The binder covered a surface where helices met strands on the DNA polymerase beta domain protein region from Leptonema illini, a patch of hydrophobic side chains interspersed with polar and charged ones. The binder was an antibody Fv with a heavy chain (HC) and a light chain (LC), each numbered sequentially. All structures and binding effects described here were inferred by computation, not observed.

Target: MGLELTAELANICAKWQISQLSVFGSFARGQARADSDIDLLVVFAPSAQIGLLDHVRMQRDFESYFGRPVDIITQSALDRMSNSARKEDIVKHLKIIYAA

Starting design: VH: QVQLVQSGAEMKKPGASVKVSCKASGYTYSLYFIHWVRQAPGQGLEWMGWIIISIGATNYAQKFQDWVTMTRDTSINTAYMELRLRSDDTAVYYCARNSPERPFFIPADWGQGTLVTVSS VL: DIQMTQSPSFLSASVGDRVTITCRASQGISRILAWYQQKPGKAPKLLIYAADKLERGVPSRFGGSGSGTEFTLTISSLQPEDFATYYCQQGITAPPTFGPGTKVEIK

Computed backbone of the complex, before any changes:
Amino acid sequence: MGLELTAELANICAKWQISQLSVFGSFARGQARADSDIDLLVVFAPSAQIGLLDHVRMQRDFESYFGRPVDIITQSALDRMSNSARKEDIVKHLKIIYAA
Amino acid sequence: QVQLVQSGAEMKKPGASVKVSCKASGYTYSLYFIHWVRQAPGQGLEWMGWIIISIGATNYAQKFQDWVTMTRDTSINTAYMELRLRSDDTAVYYCARNSPERPFFIPADWGQGTLVTVSS
Amino acid sequence: DIQMTQSPSFLSASVGDRVTITCRASQGISRILAWYQQKPGKAPKLLIYAADKLERGVPSRFGGSGSGTEFTLTISSLQPEDFATYYCQQGITAPPTFGPGTKVEIK
């Protein structure tokens, strides 16, 4: 499944100035199917400057690494999420795979 | 500098409830957890649950799910832990919070602790 | 839930000694492992996060290592203020869980 921290995954996180990377959704629950997307929560370092084009490139890097589609939510997007039930579900089932 | 200041010691009987407060001072961030951790005399640390301050969502350890209620009042930056007490609940109760640049589930800043003594 | 164990439960050491404490997790926790110091009557104090990162203000004689399921805390030259109980804690997933502690006493 590739969820263990590797040097390659850590290098991707460093490239994008990620201070914490977590999995949520079906992968975090151990309910992933062979065709499931990987849901990631990304926390950037305070000094990071990440734009919209960077988001697309970052997503491609993770998709190449995991070998499957990846959905990325940033911490700021999670904070602004109005659906409290969804937010709670995400946070309750986080699995942290990288910390800087 | 973040400080967590807890309410004072309590003496209670089995069957009563206790409500411990935890007031945070200093700046906070949006994914802000208050953890509650207890320590019985001479024993180790036991995680009881957390509350996400921004939305009030809680996650309780299975052992405490029917016994504890965690709440907060964001207007005064205070979290609360209320526990329905049994005779073996004598312990120091700590609140603790994560820090901005630390993993979410690693409490970094701890309150001074609140001793709750349960005696008949 | 992820169970954490520590060894030894107790150790007796002299000032200047090198001290090593081991922590094991019941399943892989990557590097998401913290170490805390607790002195009698005081709250735990975070020493190390992410297995080997020193919290700000922590003396450099403290060091951590490990990943996966096995981790160590090392104090390279024990000082009088280091006599305390040390706890490891995994933070990879809820519920966060603590090891049972290692008490370091003066010999």

Residues marked HC or LC belong to the binder, and the others to the target. Each round tested a mutation on the running best, initially the starting design.

## Round 1: LC G91M

LC G91, in CDR-L3, only grazed the target's I96. With LC G91M, predicted binding weakened sharply, and the mutation was dropped. No reliable pose emerged. Glycine takes up little room and permits unusual backbone angles, so methionine may have crowded or reshaped the loop.

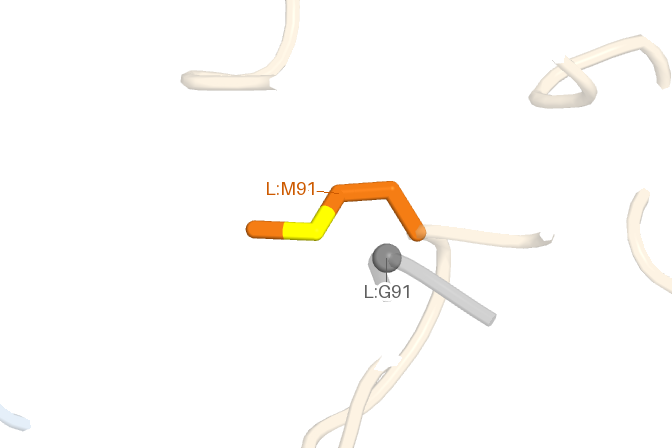
LC G91M, with the old side chain in gray and the new in orange; target residues, blue in these close-ups, are too distant to be drawn. The close-ups each come from a single predicted structure, whose polar contacts are dashed; the description keeps to bonds found in a majority of the models.

## Round 2: HC F104W

HC F104, in CDR-H3, packed against Q20, L41, V43, L94 and I96, and its backbone hydrogen-bonded to Q20. With HC F104W in place, the binder was predicted to outbind the running best by a wide margin, and the mutation was carried forward.

Tryptophan kept the hydrogen bond and all the packing except that with I96, while reaching the helical residues Q75 and L78. Its larger ring probably filled this mostly hydrophobic site more completely. That apparently outweighed losses elsewhere: HC L31 left Q75, HC W50 left K92, and HC R102 lost its backbone hydrogen bond to Q20.

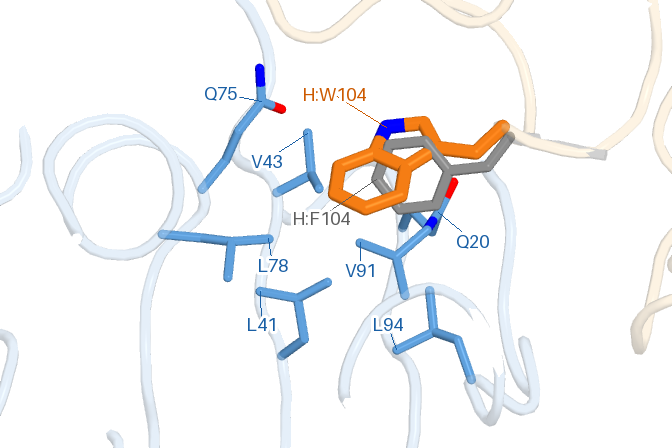
HC F104W with target residues Q20, L41, V43, Q75, L78, V91 and L94.

## Round 3: HC I55W

HC I55, in CDR-H2, rested against K87 alone. HC I55W was a predicted gain for binding and joined the running best.

The new ring lay across L78, D79, K87, E88 and V91 and hydrogen-bonded to D79. Elsewhere, HC W50 and HC F105 gained packing on V91, and HC P103 on A99. Tryptophan likely suited this helical surface because it can cover hydrophobic side chains while offering its ring NH to an acid.

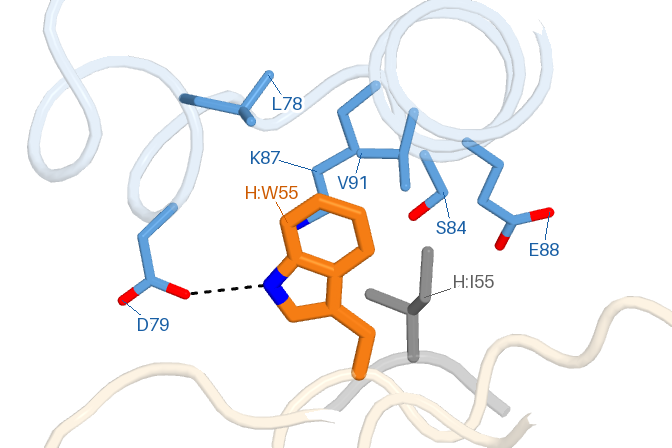
HC I55W with target residues L78, D79, S84, K87, E88 and V91.

## Round 4: HC W55K

The next mutation replaced that tryptophan, which spanned L78, D79, K87, E88 and V91, with lysine. The model output for HC W55K was severely impaired binding, so tryptophan stayed. The variant had no dependable pose. Although lysine could in principle pair with D79 or E88, its thin, flexible chain probably could not replace the ring's broad packing.

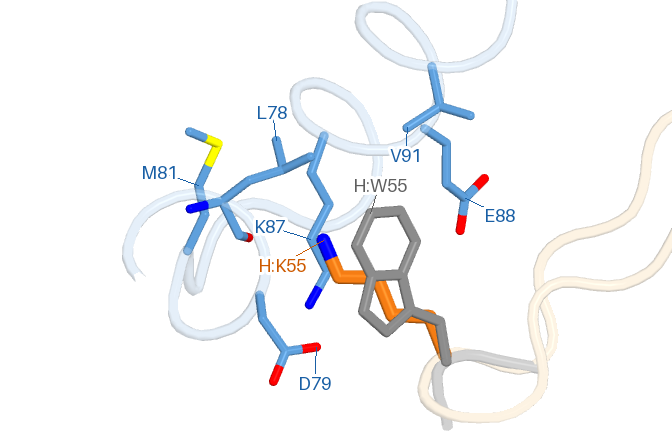
HC W55K, laid onto the earlier design's pose, with target residues L78, D79, M81, K87, E88 and V91.

## Round 5: LC G91E

LC G91, still just brushing I96, was changed to glutamate. The predicted effect of LC G91E on binding was strongly negative, and it was discarded. The complex could not be modelled with confidence. Since uncharged methionine had fared similarly, bulk or the loss of glycine's flexibility seemed a likelier cause than charge alone.

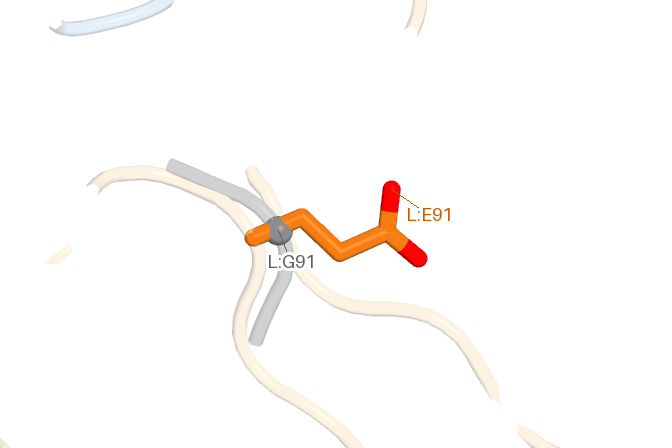
LC G91E, laid onto the earlier design's pose, with no target residue near enough to draw.

## Round 6: HC E101D

HC E101, in CDR-H3, packed against P46 in a target loop. With HC E101D, predicted binding held steady, and the running best was unchanged. Aspartate touched P46 as well, suggesting that this contact did not depend on glutamate's extra length.

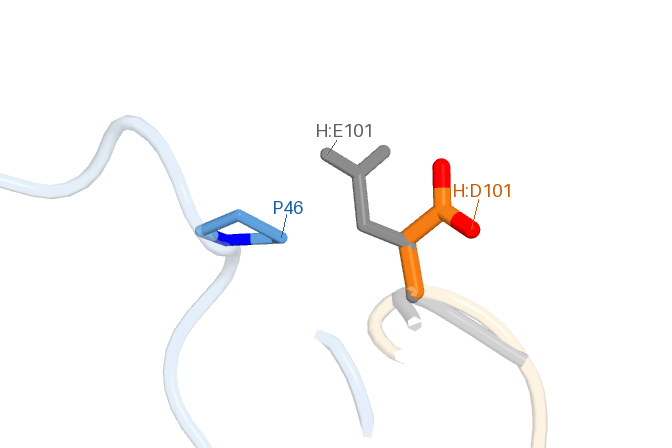
HC E101D with target residue P46.

## Round 7: LC G91S

Serine, a small polar residue, was next to replace the glycine that skimmed I96. With LC G91S in place, the binder appeared in the model to underperform the running best, so glycine remained.

Serine made the same marginal contact with I96, leaving the loss unexplained by target contacts. Its penalty was milder than that of methionine or glutamate, consistent with a tight spot in the antibody's own structure.

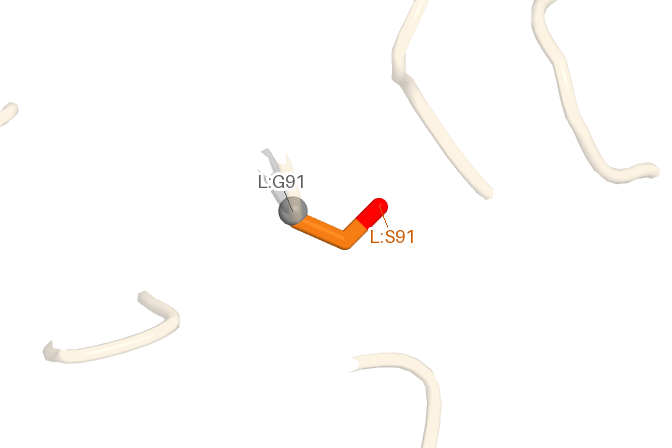
LC G91S, with no target residue near enough to draw.

## Round 8: HC E101P

Proline replaced the HC glutamate that leaned on P46, removing a charge and constraining the backbone. HC E101P was binding-neutral in the prediction and was not adopted.

Proline only brushed S19 and P46, while HC P103 gained packing on I96. Together with the aspartate result, this suggested that neither the charge nor close packing on P46 contributed much.

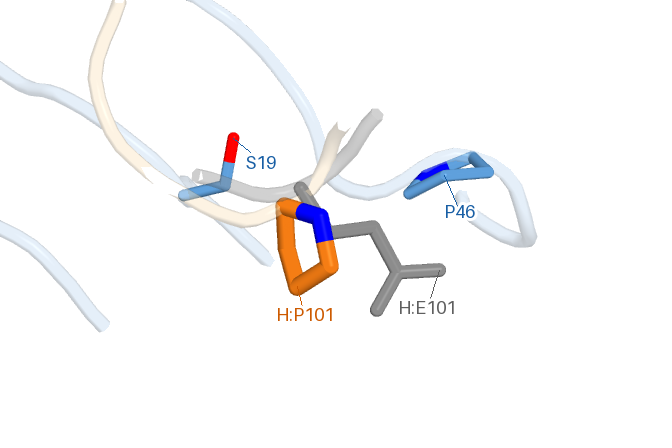
HC E101P with target residues S19 and P46.

## Round 9: HC W55Y

Tyrosine offered a different aromatic ring in place of HC W55, which covered L78, D79, K87, E88 and V91. The model output for HC W55Y was impaired binding, and tryptophan was retained.

Tyrosine packed only on K87, as the original isoleucine had, and made no hydrogen bond to D79. HC F105 also lost its hold on V91. Aromatic character alone therefore seemed insufficient without tryptophan's breadth and geometry.

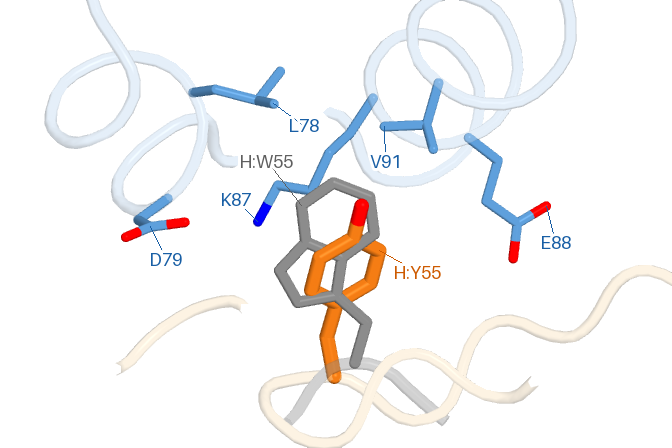
HC W55Y with target residues L78, D79, K87, E88 and V91.

## Round 10: HC W55Q

Glutamine, which can also donate a hydrogen bond, replaced the tryptophan that bonded to D79 and packed on the helical surface around it. The computed effect of HC W55Q on binding was strongly negative, and it was set aside.

No trustworthy pose was found. Across this position, the flexible polar residues lysine and glutamine cost more than tyrosine, which pointed to broad hydrophobic packing as the main requirement.

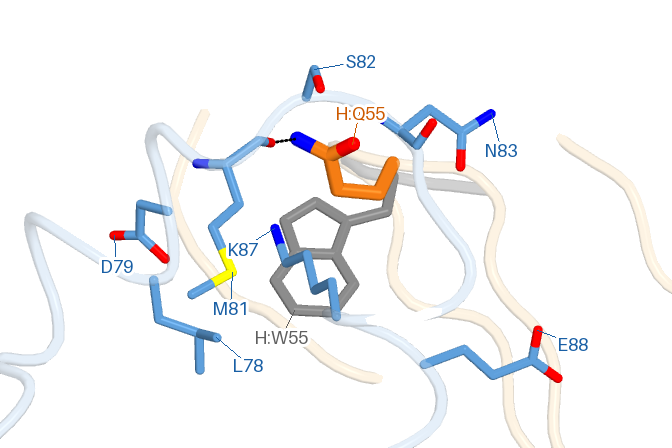
HC W55Q with target residues L78, D79, M81, S82, N83, K87 and E88.

## Round 11: LC T93I

LC T93, in CDR-L3, hydrogen-bonded to the backbone of the target's L94. With LC T93I, predicted binding stayed about level, and threonine was kept.

Lacking a hydroxyl, isoleucine gave up that bond and packed on K95 instead, while HC F105 lost contact with V91. The new packing may have roughly offset these losses.

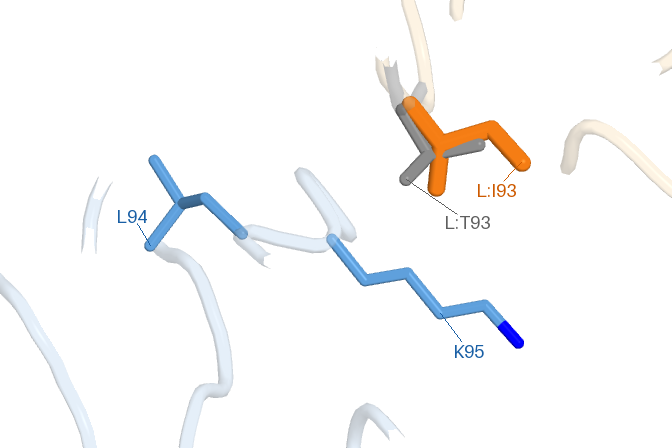
LC T93I with target residues L94 and K95.

## Round 12: LC A50E

LC A50, in CDR-L2, lay just within reach of A99, near the end of the target chain. With LC A50E in place, the binder was predicted to fall short of the running best, so alanine stayed.

Glutamate packed on A99, and LC K53 exchanged its packing on A100 for a hydrogen bond to that residue's backbone. These contacts did not clearly explain the loss. One possibility was the cost of shielding a charge from water beside a nonpolar residue.

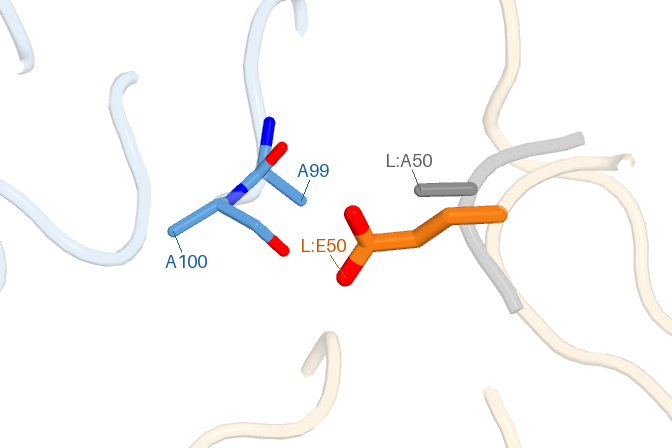
LC A50E with target residues A99 and A100.

## Round 13: HC N59D

HC N59, in CDR-H2, packed against K92, and aspartate put a negative charge on a side chain of similar shape. HC N59D was a large predicted loss for binding and was not kept.

Despite the nearby lysine, the variant yielded no convincing pose, so the cause remained uncertain. Aspartate may have been repelled by E88, a helical turn from K92, or may have missed the hydrogen bonds that asparagine's amide can donate.

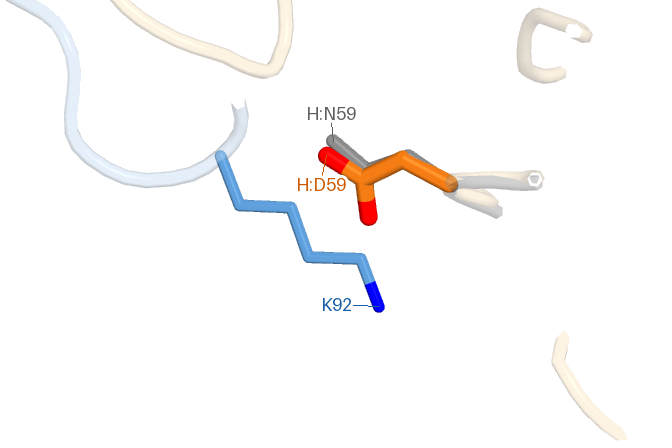
HC N59D, laid onto the earlier design's pose, with target residue K92.

## Round 14: LC T93E

Glutamate replaced the LC threonine that bonded to the L94 backbone. The model output for LC T93E was essentially unaltered binding, and the running best stood.

Glutamate traded that bond for a salt bridge with K95. Salt bridges exposed to water often add little, and the similar results for threonine, isoleucine and glutamate suggested a tolerant position.

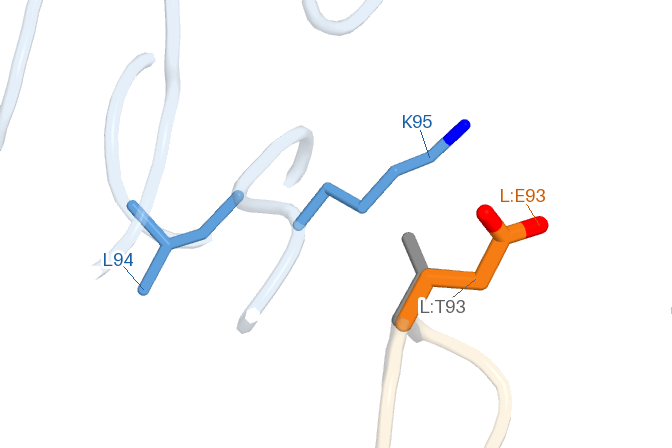
LC T93E with target residues L94 and K95.

## Round 15: HC S30N

HC S30, in CDR-H1, had hydrogen-bonded to D79 in the starting design but now only grazed Q75 and D79. The predicted effect of HC S30N on binding was neutral, and serine remained. Asparagine made no lasting contact with the target, so there had probably been little to lose here.

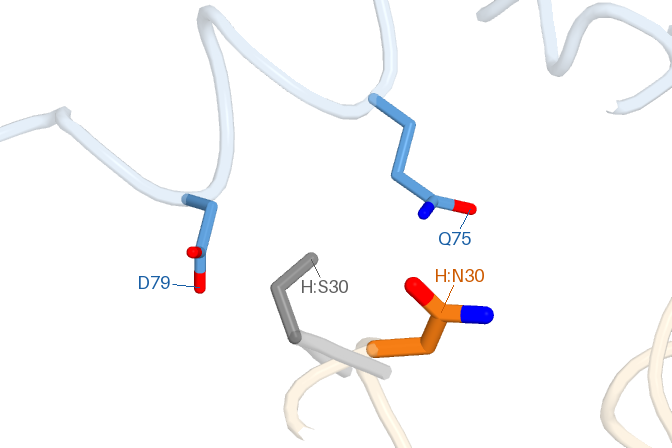
HC S30N with target residues Q75 and D79.

## The final design

The overall best carried HC F104W/I55W. It was predicted to bind far better than the starting design, with a confidently modelled interface in which HC W104 also hydrogen-bonded to Q75.

Final design: VH: QVQLVQSGAEMKKPGASVKVSCKASGYTYSLYFIHWVRQAPGQGLEWMGWIIISWGATNYAQKFQDWVTMTRDTSINTAYMELRLRSDDTAVYYCARNSPERPWFIPADWGQGTLVTVSS VL: DIQMTQSPSFLSASVGDRVTITCRASQGISRILAWYQQKPGKAPKLLIYAADKLERGVPSRFGGSGSGTEFTLTISSLQPEDFATYYCQQGITAPPTFGPGTKVEIK

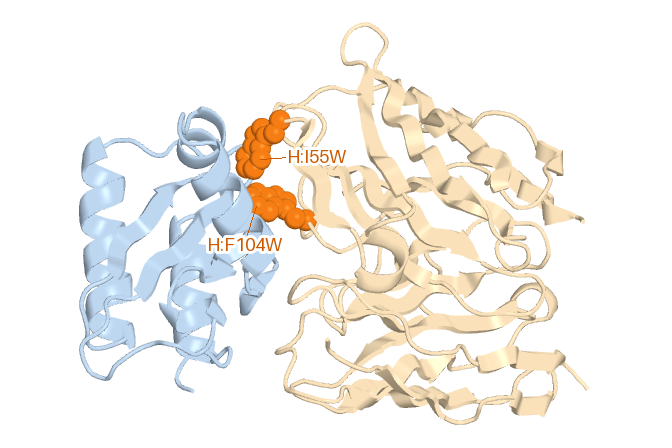
The whole final complex, with the target in pale blue, the binder in pale orange and the side chains that differ from the start as orange spheres.

## What the target wanted

The predictions favored broad hydrophobic side chains able to donate a hydrogen bond at two sites. Tryptophan at HC 104 covered L41, V43, L78 and L94 and bonded to Q20 and Q75, while tryptophan at HC 55 spanned the helical surface from L78 to V91 and bonded to D79. Around them, HC F33, W50, I52 and F105 packed on V91, and LC I92 paired its backbone with the target strand at I96, although none of these was varied.

The predictions also favored glycine at LC 91, alanine over glutamate at LC 50, and asparagine over aspartate at HC 59. The substitutions tried at HC 30, HC 101 and LC 93 made little difference. The changes to avoid were shrinking HC W55, giving LC 91 a side chain, and counting on an added charge to help simply because an opposite one lay nearby.